# A minibinder against an Amycolatopsis PD-(D/E)XK nuclease

The starting design, a 63-residue minibinder, laid a helix and a strand against a PD-(D/E)XK nuclease family protein from Amycolatopsis. All structures and effects on binding described here were computed by a predictive model, and none was measured.

Target: MTAGTAATADAITGLLTGYTFTWTNEGELAGQLAAVLSAAGIDVRREARLGPRCRIDLLTGRVGIEVKVKGTAEDVARQLQRYAATGAVDELVLATTRAAHRDMPAELGGVPVTVAYLVHLA

Starting design: NKDKEYAESIGISAENMKKFLLKESERSGVESVEIELTKNKDGRHAKMSFYLEDGELTVKIEQ

Backbone model:
């Protein structure tokens, strides 16, 4: 893949789940994910503005990626629903280290949601 | 170096990684990243560190 090539939520998920990460906070993990995507030729923006007072961790084209290492599934779903309501994304990826987040609804606010469950082994 | 060749062989573009780190350095001052390839498609483990040294990419791989 070359820079600027559109990537689907499924392609992104498949790529990210091929790695494990060692991180101290969400920001560091988001940077590692951005590095993996960029190295594969997927151009991403960090801390992208979707609207007033609304930022998502990573954005490539119209695919938004939110990184979570904590929090309840309910709180995360509410946050993803805010992103969906902006109209700025066609797909959302939840990149999470929390097994409980795997039960995220497959669609929020009319936007498909894919869960990339990240296993951290070291 | 041989570590860069290995990274390329598994789909990690050194040029793209360098470009990413140059941008990240300007954004936040971060000049390195560490990732670990699990036994996924290739059946290989690799802990990989990428960092900028004088504007050039250094790749270190531990297996």
């Amino acid at each position: 893949m070359t820079a600027g090539t559109a990537a689907t939520a499924d392609a992104i998920t498949g790529l990210l789940t091929g790695y494990t990460f060692t991180w101290t906070n969400e920001g560091e993990l988001a940077g590692q994910l951005a590095a993996v995507l960029s190295a594969a030729g997927i151009d991403v923006r960090r801390e992208a503005r979707l609207g007033p007072r609304c930022r998502i961790d990573l954005l490539t084209g119209r695919v938004g990626i939110e990184v979570k290492v904590k929090g309840t599934a309910e709180d995360v779903a509410r946050q993803l629903q805010r992103y969906a309501a902006t109209g700025a994304v066609d797909e959302l990826v939840l990149a999470t280290t929390r097994a409980a987040h795997r039960d995220m609804p497959a669609e929020l606010g009319g936007v498909p949601v894919t869960v990339a469950y990240l296993v951290h082994l070291a | 170096n041989k570590d860069k060749e290995y990274a390329e062989s598994i789909g990690i573009s050194a040029e793209n990684m360098k470009k990413f780190l140059l941008k990240e350095s300007e954004r936040s001052g971060v000049e390195s990243v560490e990732i670990e390839l699990t036994k996924n498609k290739d059946g290989r483990h690799a802990k990989m560190s990428f960092y900028l040294e004088d504007g050039e990419l250094t790749v270190k791989i531990e297996q």

The binder's second helix covered target Ala34, Ala35, Ser38 and Ala39 and formed salt bridges with target Arg46 and Glu47. Its first strand ran along the target loop from Gly18 to Phe21. Each mutant was made from, and compared with, the best design so far, called the incumbent. Residues belong to the binder unless marked as the target's.

## The helix and strand along the target

The first mutant changed Met17 and Arg27 to Pro, Ile35 to Leu and Glu36 to Lys. Met17 had touched target Ala35 and Ala39, Arg27 the target's charged pair, and the other two its loop. Predicted affinity was far lower. No reliable pose emerged, plausibly because prolines disrupt a helix.

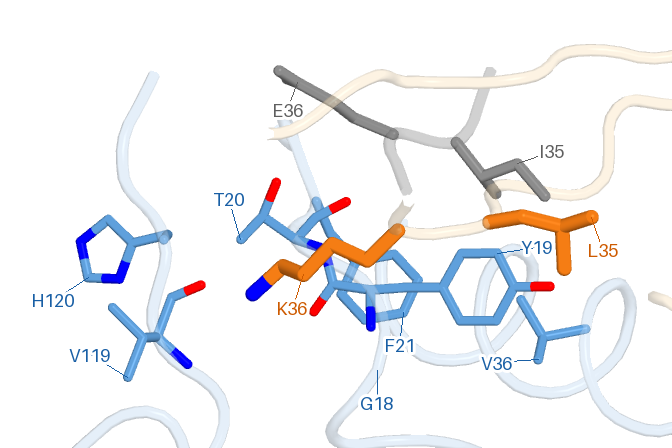
Ile35 to Leu and Glu36 to Lys overlaid on the earlier pose near target Tyr19 and Thr20, with old side chains gray, new ones orange and target residues blue. Here and below, any dashes link polar atoms that lie close in one sampled model; only those that persist from model to model count as bonds in the text.

Next, Ile12 went to Val, Ser28 to Lys and Glu36 to Asp. Ile12 had touched target Tyr19, Ser28 had no steady partner, and Glu36 had paired backbones with target Thr20. The set was predicted to be neutral and was not kept. Thr38 took over the pairing, suggesting that the strand could slide at little cost.

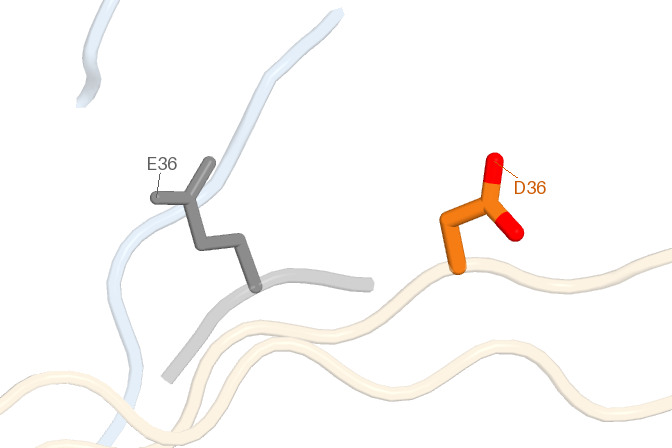
Glu36 to Asp, with the old binder overlaid on the new pose and no target residue near enough to draw.

Asn16 to Ala, Phe20 to Trp and Glu24 to Ser altered the helix face. Asn16 had rested on target Ala39, Phe20 had covered target Ala34, Ala35 and Ser38, and Glu24 had bridged to target Arg46. The mutant came out far behind in the prediction, without a dependable placement. A bulkier ring or the missing charge could have been responsible.

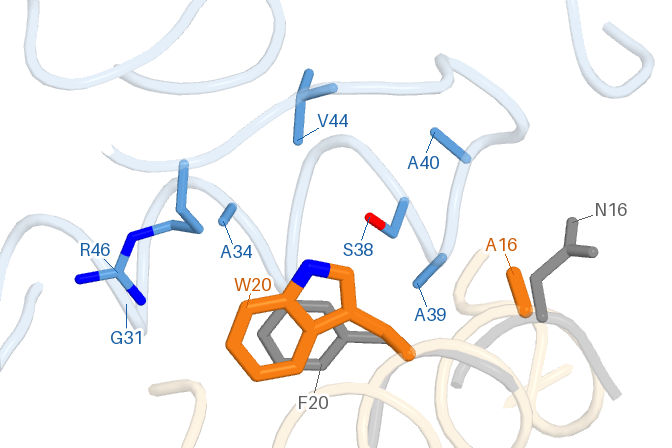
Phe20 to Trp and Asn16 to Ala on the earlier pose, near target Ala34, Ser38 and Ala39.

Leucine then replaced the salt-bridging Glu24, the backbone-paired Glu36, and Val33, which had touched target Gln32 and Ala35. By the model, binding was much less likely. The pose was uncertain, though leucine could not have preserved the salt bridge.

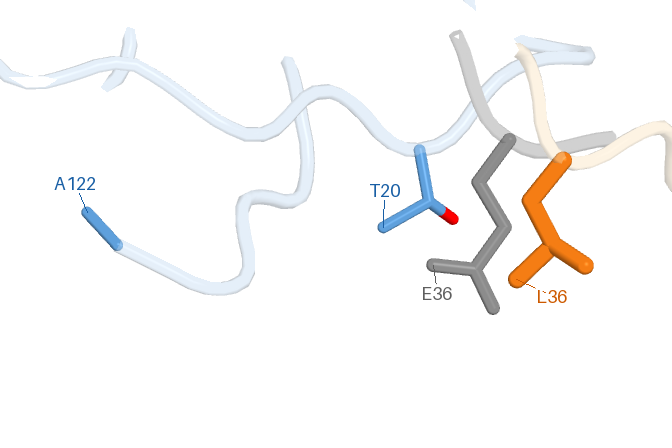
Glu36 to Leu beside target Thr20 and Ala122.

Val30 to Ser, at a loop position without steady contacts, accompanied Val33 to Ile and Glu36 to Pro at the same two strand contacts. This was expected to be a far weaker binder, and it found no clear seat. Proline lacks an amide hydrogen and may have spoiled strand pairing.

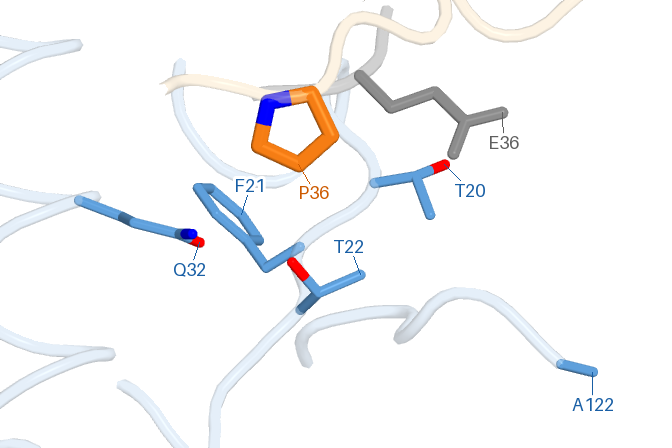
Glu36 to Pro near target Thr20, Phe21 and Gln32.

Phe20 to Tyr added a hydroxyl to the ring lying on the target helix, while Asn40 to His changed an unengaged residue. Predicted affinity was lower. Tyrosine kept the packing and hydrogen-bonded to the backbone of target Gly31, but Ile35 left target Phe21 and Thr38 left target Tyr19. The new bond may have come at the strand's expense.

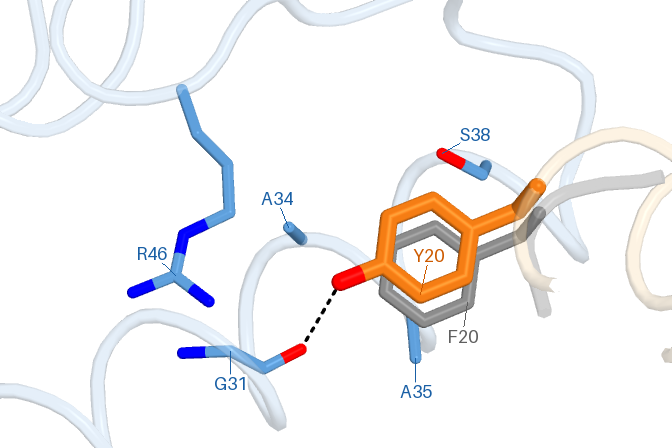
Phe20 to Tyr against target Gly31, Ala34, Ala35 and Ser38.

Another mutant combined Gly11 to Asn, Arg27 to Pro, Thr38 to Glu and Asn40 to Ser. The substantial contacts had been those of Arg27 with target Arg46 and Glu47, and Thr38 with target Gly18 through Thr20. The combination was predicted to be strongly deleterious. No trustworthy complex formed, and a helical proline was again a suspect.

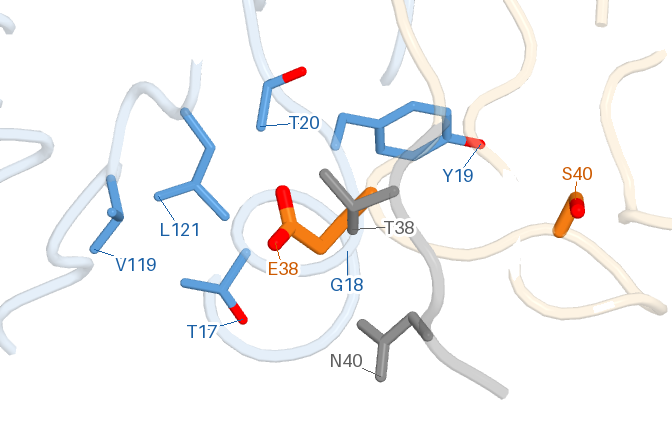
Thr38 to Glu and Asn40 to Ser near target Gly18, Tyr19 and Thr20.

Glu36 to Pro, opposite target Thr20, returned with Ser28 and Glu62 both changed to Lys, neither having held a steady contact. Predicted affinity fell steeply, leaving the pose unresolved. This added to the case against proline within the strand.

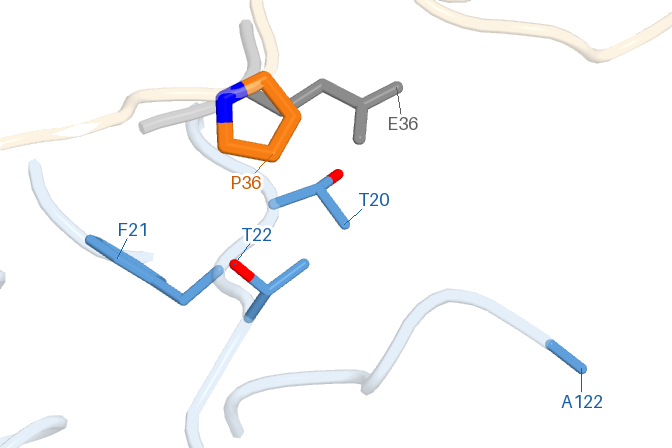
Glu36 to Pro beside target Thr20, Phe21 and Thr22.

Ile12 to Val and Glu36 to Asp, both at contacts with the target loop, now came with Glu24 to Gly, at the partner of target Arg46. The model judged binding far less likely and offered no firm pose. The first two mutations had been tolerated earlier, so suspicion fell on glycine, which removes the charge and tends to loosen helices.

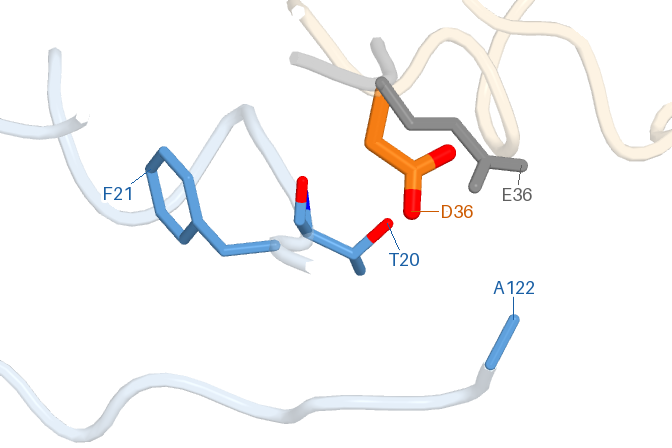
Glu36 to Asp on the earlier pose, near target Thr20 and Phe21.

Gly11, which had grazed target Ala39 and Ala40, went to Val, alongside Phe20 to Glu and Glu24 to Met at the helix's aromatic contact and salt bridge. A much weaker binder was expected. Its placement was unclear, but a carboxylate would probably suit the target's alanine patch poorly.

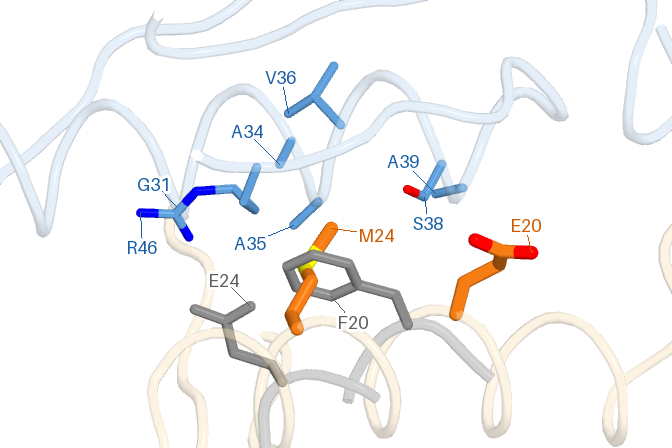
Phe20 to Glu and Glu24 to Met on the earlier pose, near target Ala34, Ala35 and Arg46.

## Around target Tyr19 and Ala39

Tyr6 to Phe, Ile12 to Val, Val30 to Ser and Lys39 to Tyr were tried together. Only Ile12 had held a steady contact, with target Tyr19. The mutant came out ahead in the prediction and became the incumbent, carrying all four forward.

In a shifted pose, Tyr39 lay on target Gly18 and Tyr19, Val12 met target Ala39, and Leu37 reached target Ala35 and Val36. Val33 and Glu34 let go, and Thr38 paired with target Thr20. A flat ring suits the exposed backbone around a glycine and may have favored this alignment, although no mutation was isolated.

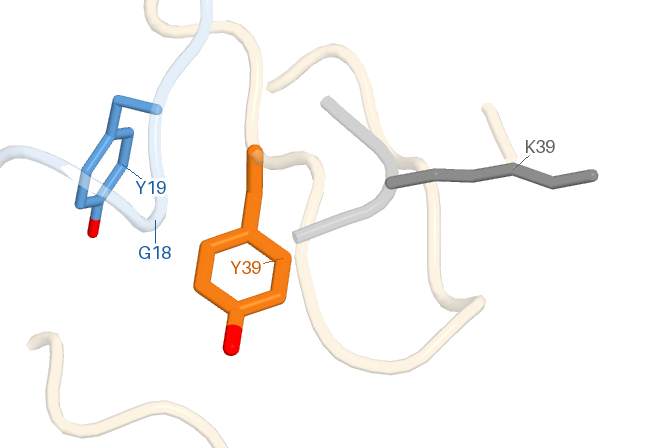
Lys39 to Tyr by target Gly18 and Tyr19, with the old binder overlaid on the new pose.

From this incumbent, Asn16, on target Ala39, went to Val, and Tyr39, on the target loop, to Ile. Predicted affinity was much lower. Val16 only brushed the target, Ile39 retained target Tyr19 alone, and Ser13 lost its backbone bond to target Ala39. The branched side chains may have fitted both patches less closely.

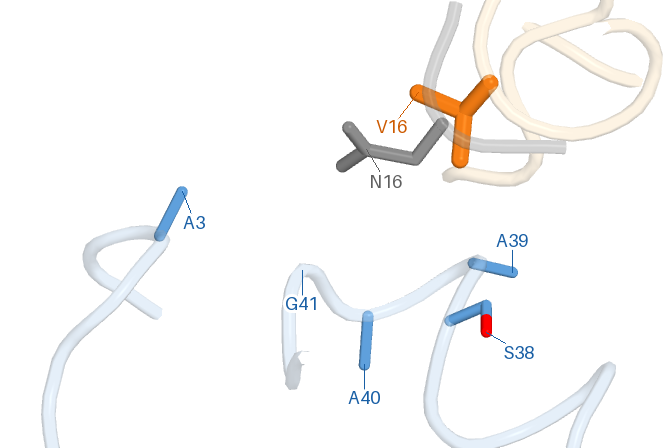
Asn16 to Val near target Ser38, Ala39 and Ala40.

Ser13 to Val and Thr38 to His changed the backbone partners of target Ala39 and Thr20, while Tyr39 to Asn removed the ring from target Gly18 and Tyr19. The trio was predicted to be highly deleterious. No credible pose remained, perhaps because several anchoring points were disturbed at once.

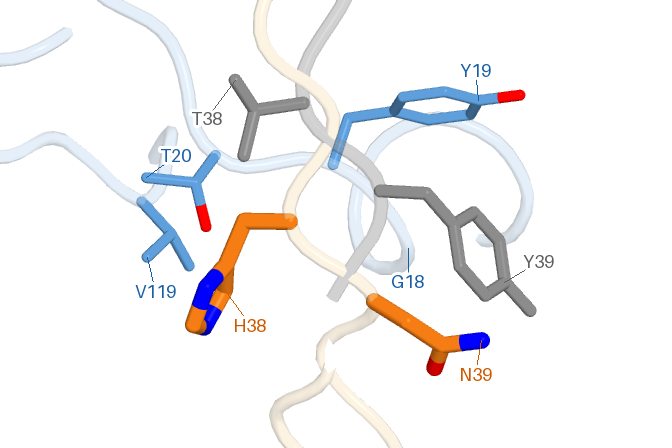
Thr38 to His and Tyr39 to Asn on the earlier pose, by target Gly18, Tyr19 and Thr20.

Asn16 and Phe20, both resting on the target helix, were each changed to Ile. This mutant was far less likely to bind, by the model, and could not be placed reliably. Isoleucine, branched close to the backbone, probably made a poor substitute for a broad ring or a small amide.

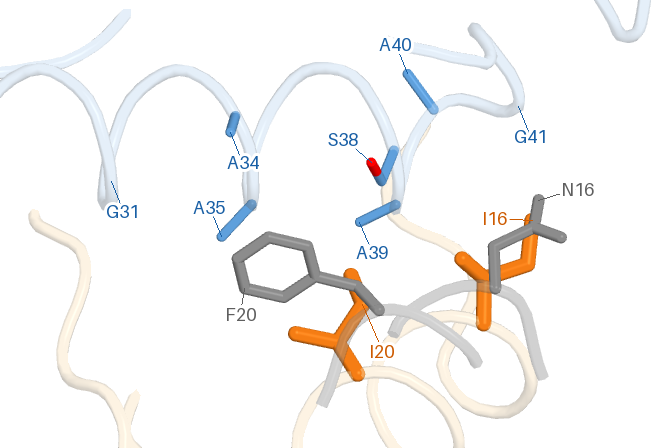
Phe20 to Ile and Asn16 to Ile near target Ala35, Ser38 and Ala39.

Thr38 to Glu and Lys41 to Pro altered residues touching target Thr20 and Gly18, respectively. The pair came out behind in the prediction. Both replacements kept those contacts, but Leu37 left target Ala35 and Tyr39 left target Gly18, suggesting a less snug strand.

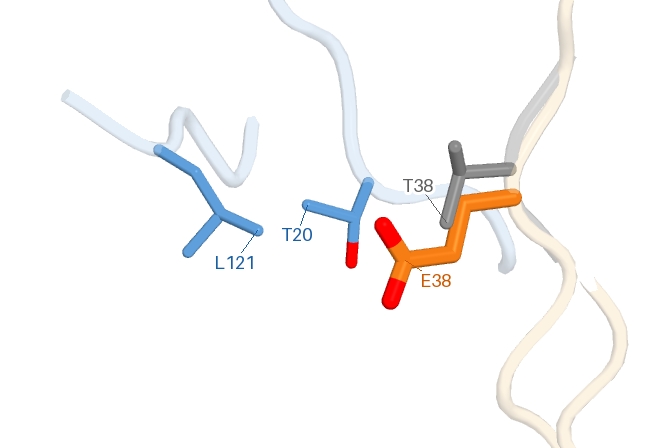
Thr38 to Glu beside target Thr20 and Leu121.

## The target helix and its charged flank

Leucine replaced both Phe20, on the target's alanine patch, and Met48, which had skimmed target Tyr19. The result was expected to be a much weaker binder. Leu20 kept target Ala35 and Ser38 but missed target Ala34, while Glu24 lost its bridge to target Arg46. The full ring may have helped to position the helix.

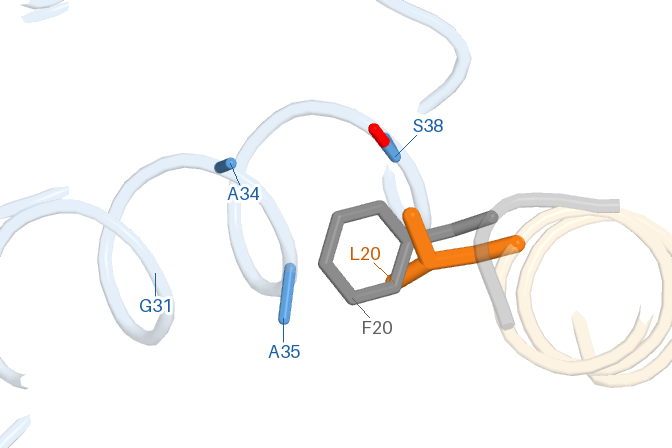
Phe20 to Leu against target Ala34, Ala35 and Ser38.

Lys23 to Leu and Glu24 to Asp changed the salt-bridge partners of target Asp43 and Arg46, and Glu36 to Ala changed a residue now just grazing target Gln32. Predicted affinity was lower. Both bridges disappeared, presumably because leucine had no charge and aspartate too little reach.

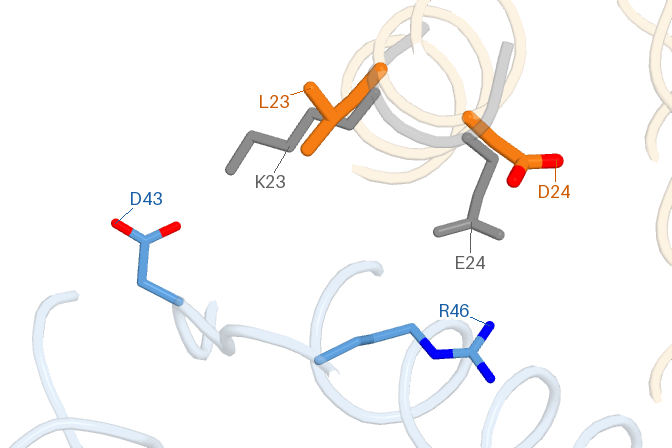
Glu24 to Asp and Lys23 to Leu near target Asp43 and Arg46.

## The periphery and the middle of the strand

Ala14 to Met and Glu34 to Lys involved residues with no lasting target contact. The pair was predicted to be beneficial, and both entered the incumbent. Neither new residue engaged the target. Glu36 gained a hydrogen bond from its backbone to target Gln32, while Met17 and Leu37 left target Ala35. These contacts did not explain the gain.

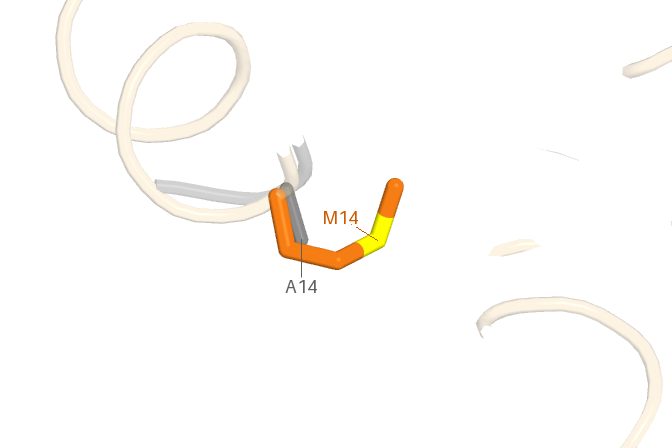
Ala14 to Met, with no target residue near enough to draw.

Glu8 to Asp and Ser28 to Lys, at positions without steady contacts, joined Leu37 to Tyr, where leucine had touched target Tyr19, Gln32 and Val36. The mutant was expected to be a stronger binder, and all three were kept. Tyr37 nestled against target Tyr19, Phe21 and Val36, and Met17 regained target Ala35 and Ala39, although Val12, Thr38 and Tyr39 lost some packing. As the only new residue in contact, Tyr37 plausibly helped by filling this aromatic site, though it was not tested alone.

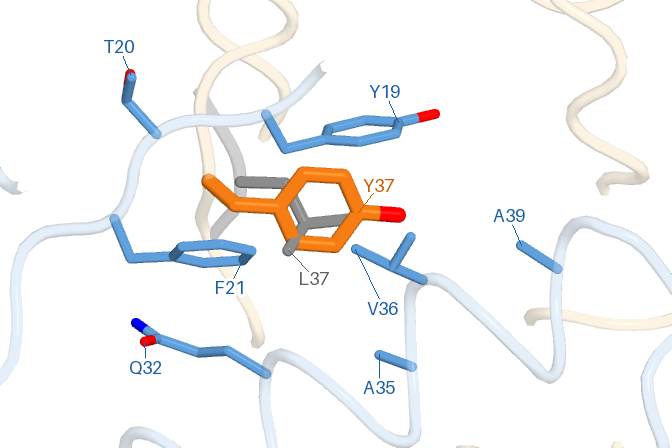
Leu37 to Tyr among target Tyr19, Phe21, Gln32 and Val36.

## The interface as a whole

That mutant was the best design overall, with predicted affinity far above the start and a confidently modelled interface.

Final design: NKDKEFADSIGVSMENMKKFLLKESERKGSESVKIEYTYNKDGRHAKMSFYLEDGELTVKIEQ

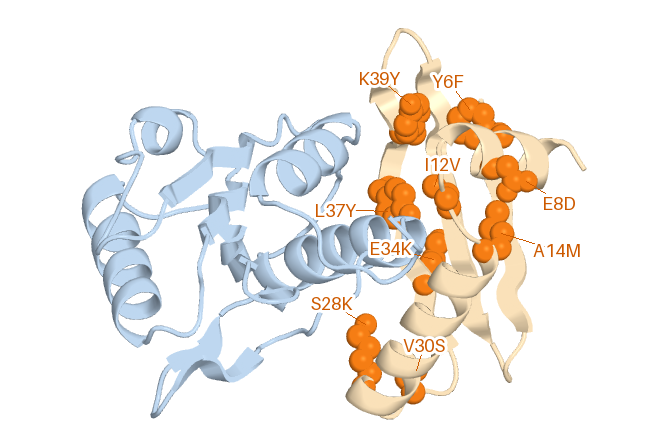
The final complex, with the target pale blue, the binder pale orange and side chains that differ from the start as orange spheres.

On the helix, the predictions favored Phe20 and Met17 as nonpolar cover for the target's alanines, a compact Asn16 by target Ala39, and Glu24 long enough to reach target Arg46. On the strand, they favored aromatic Tyr37 against target Tyr19, Phe21 and Val36, flanked by Tyr39 on target Tyr19 and aliphatic Ile35 on target Ala35. Backbone bonds from Ser13, Thr38 and Asn40 to target Ala39, Thr20 and Gly18 completed the modelled fit.

The predictions disfavored proline in the contacting helix or strand, and every mutant that replaced Asn16, Phe20, Glu24, Thr38 or Tyr39. Because mutations always came in groups, each preference at a single position remained an inference.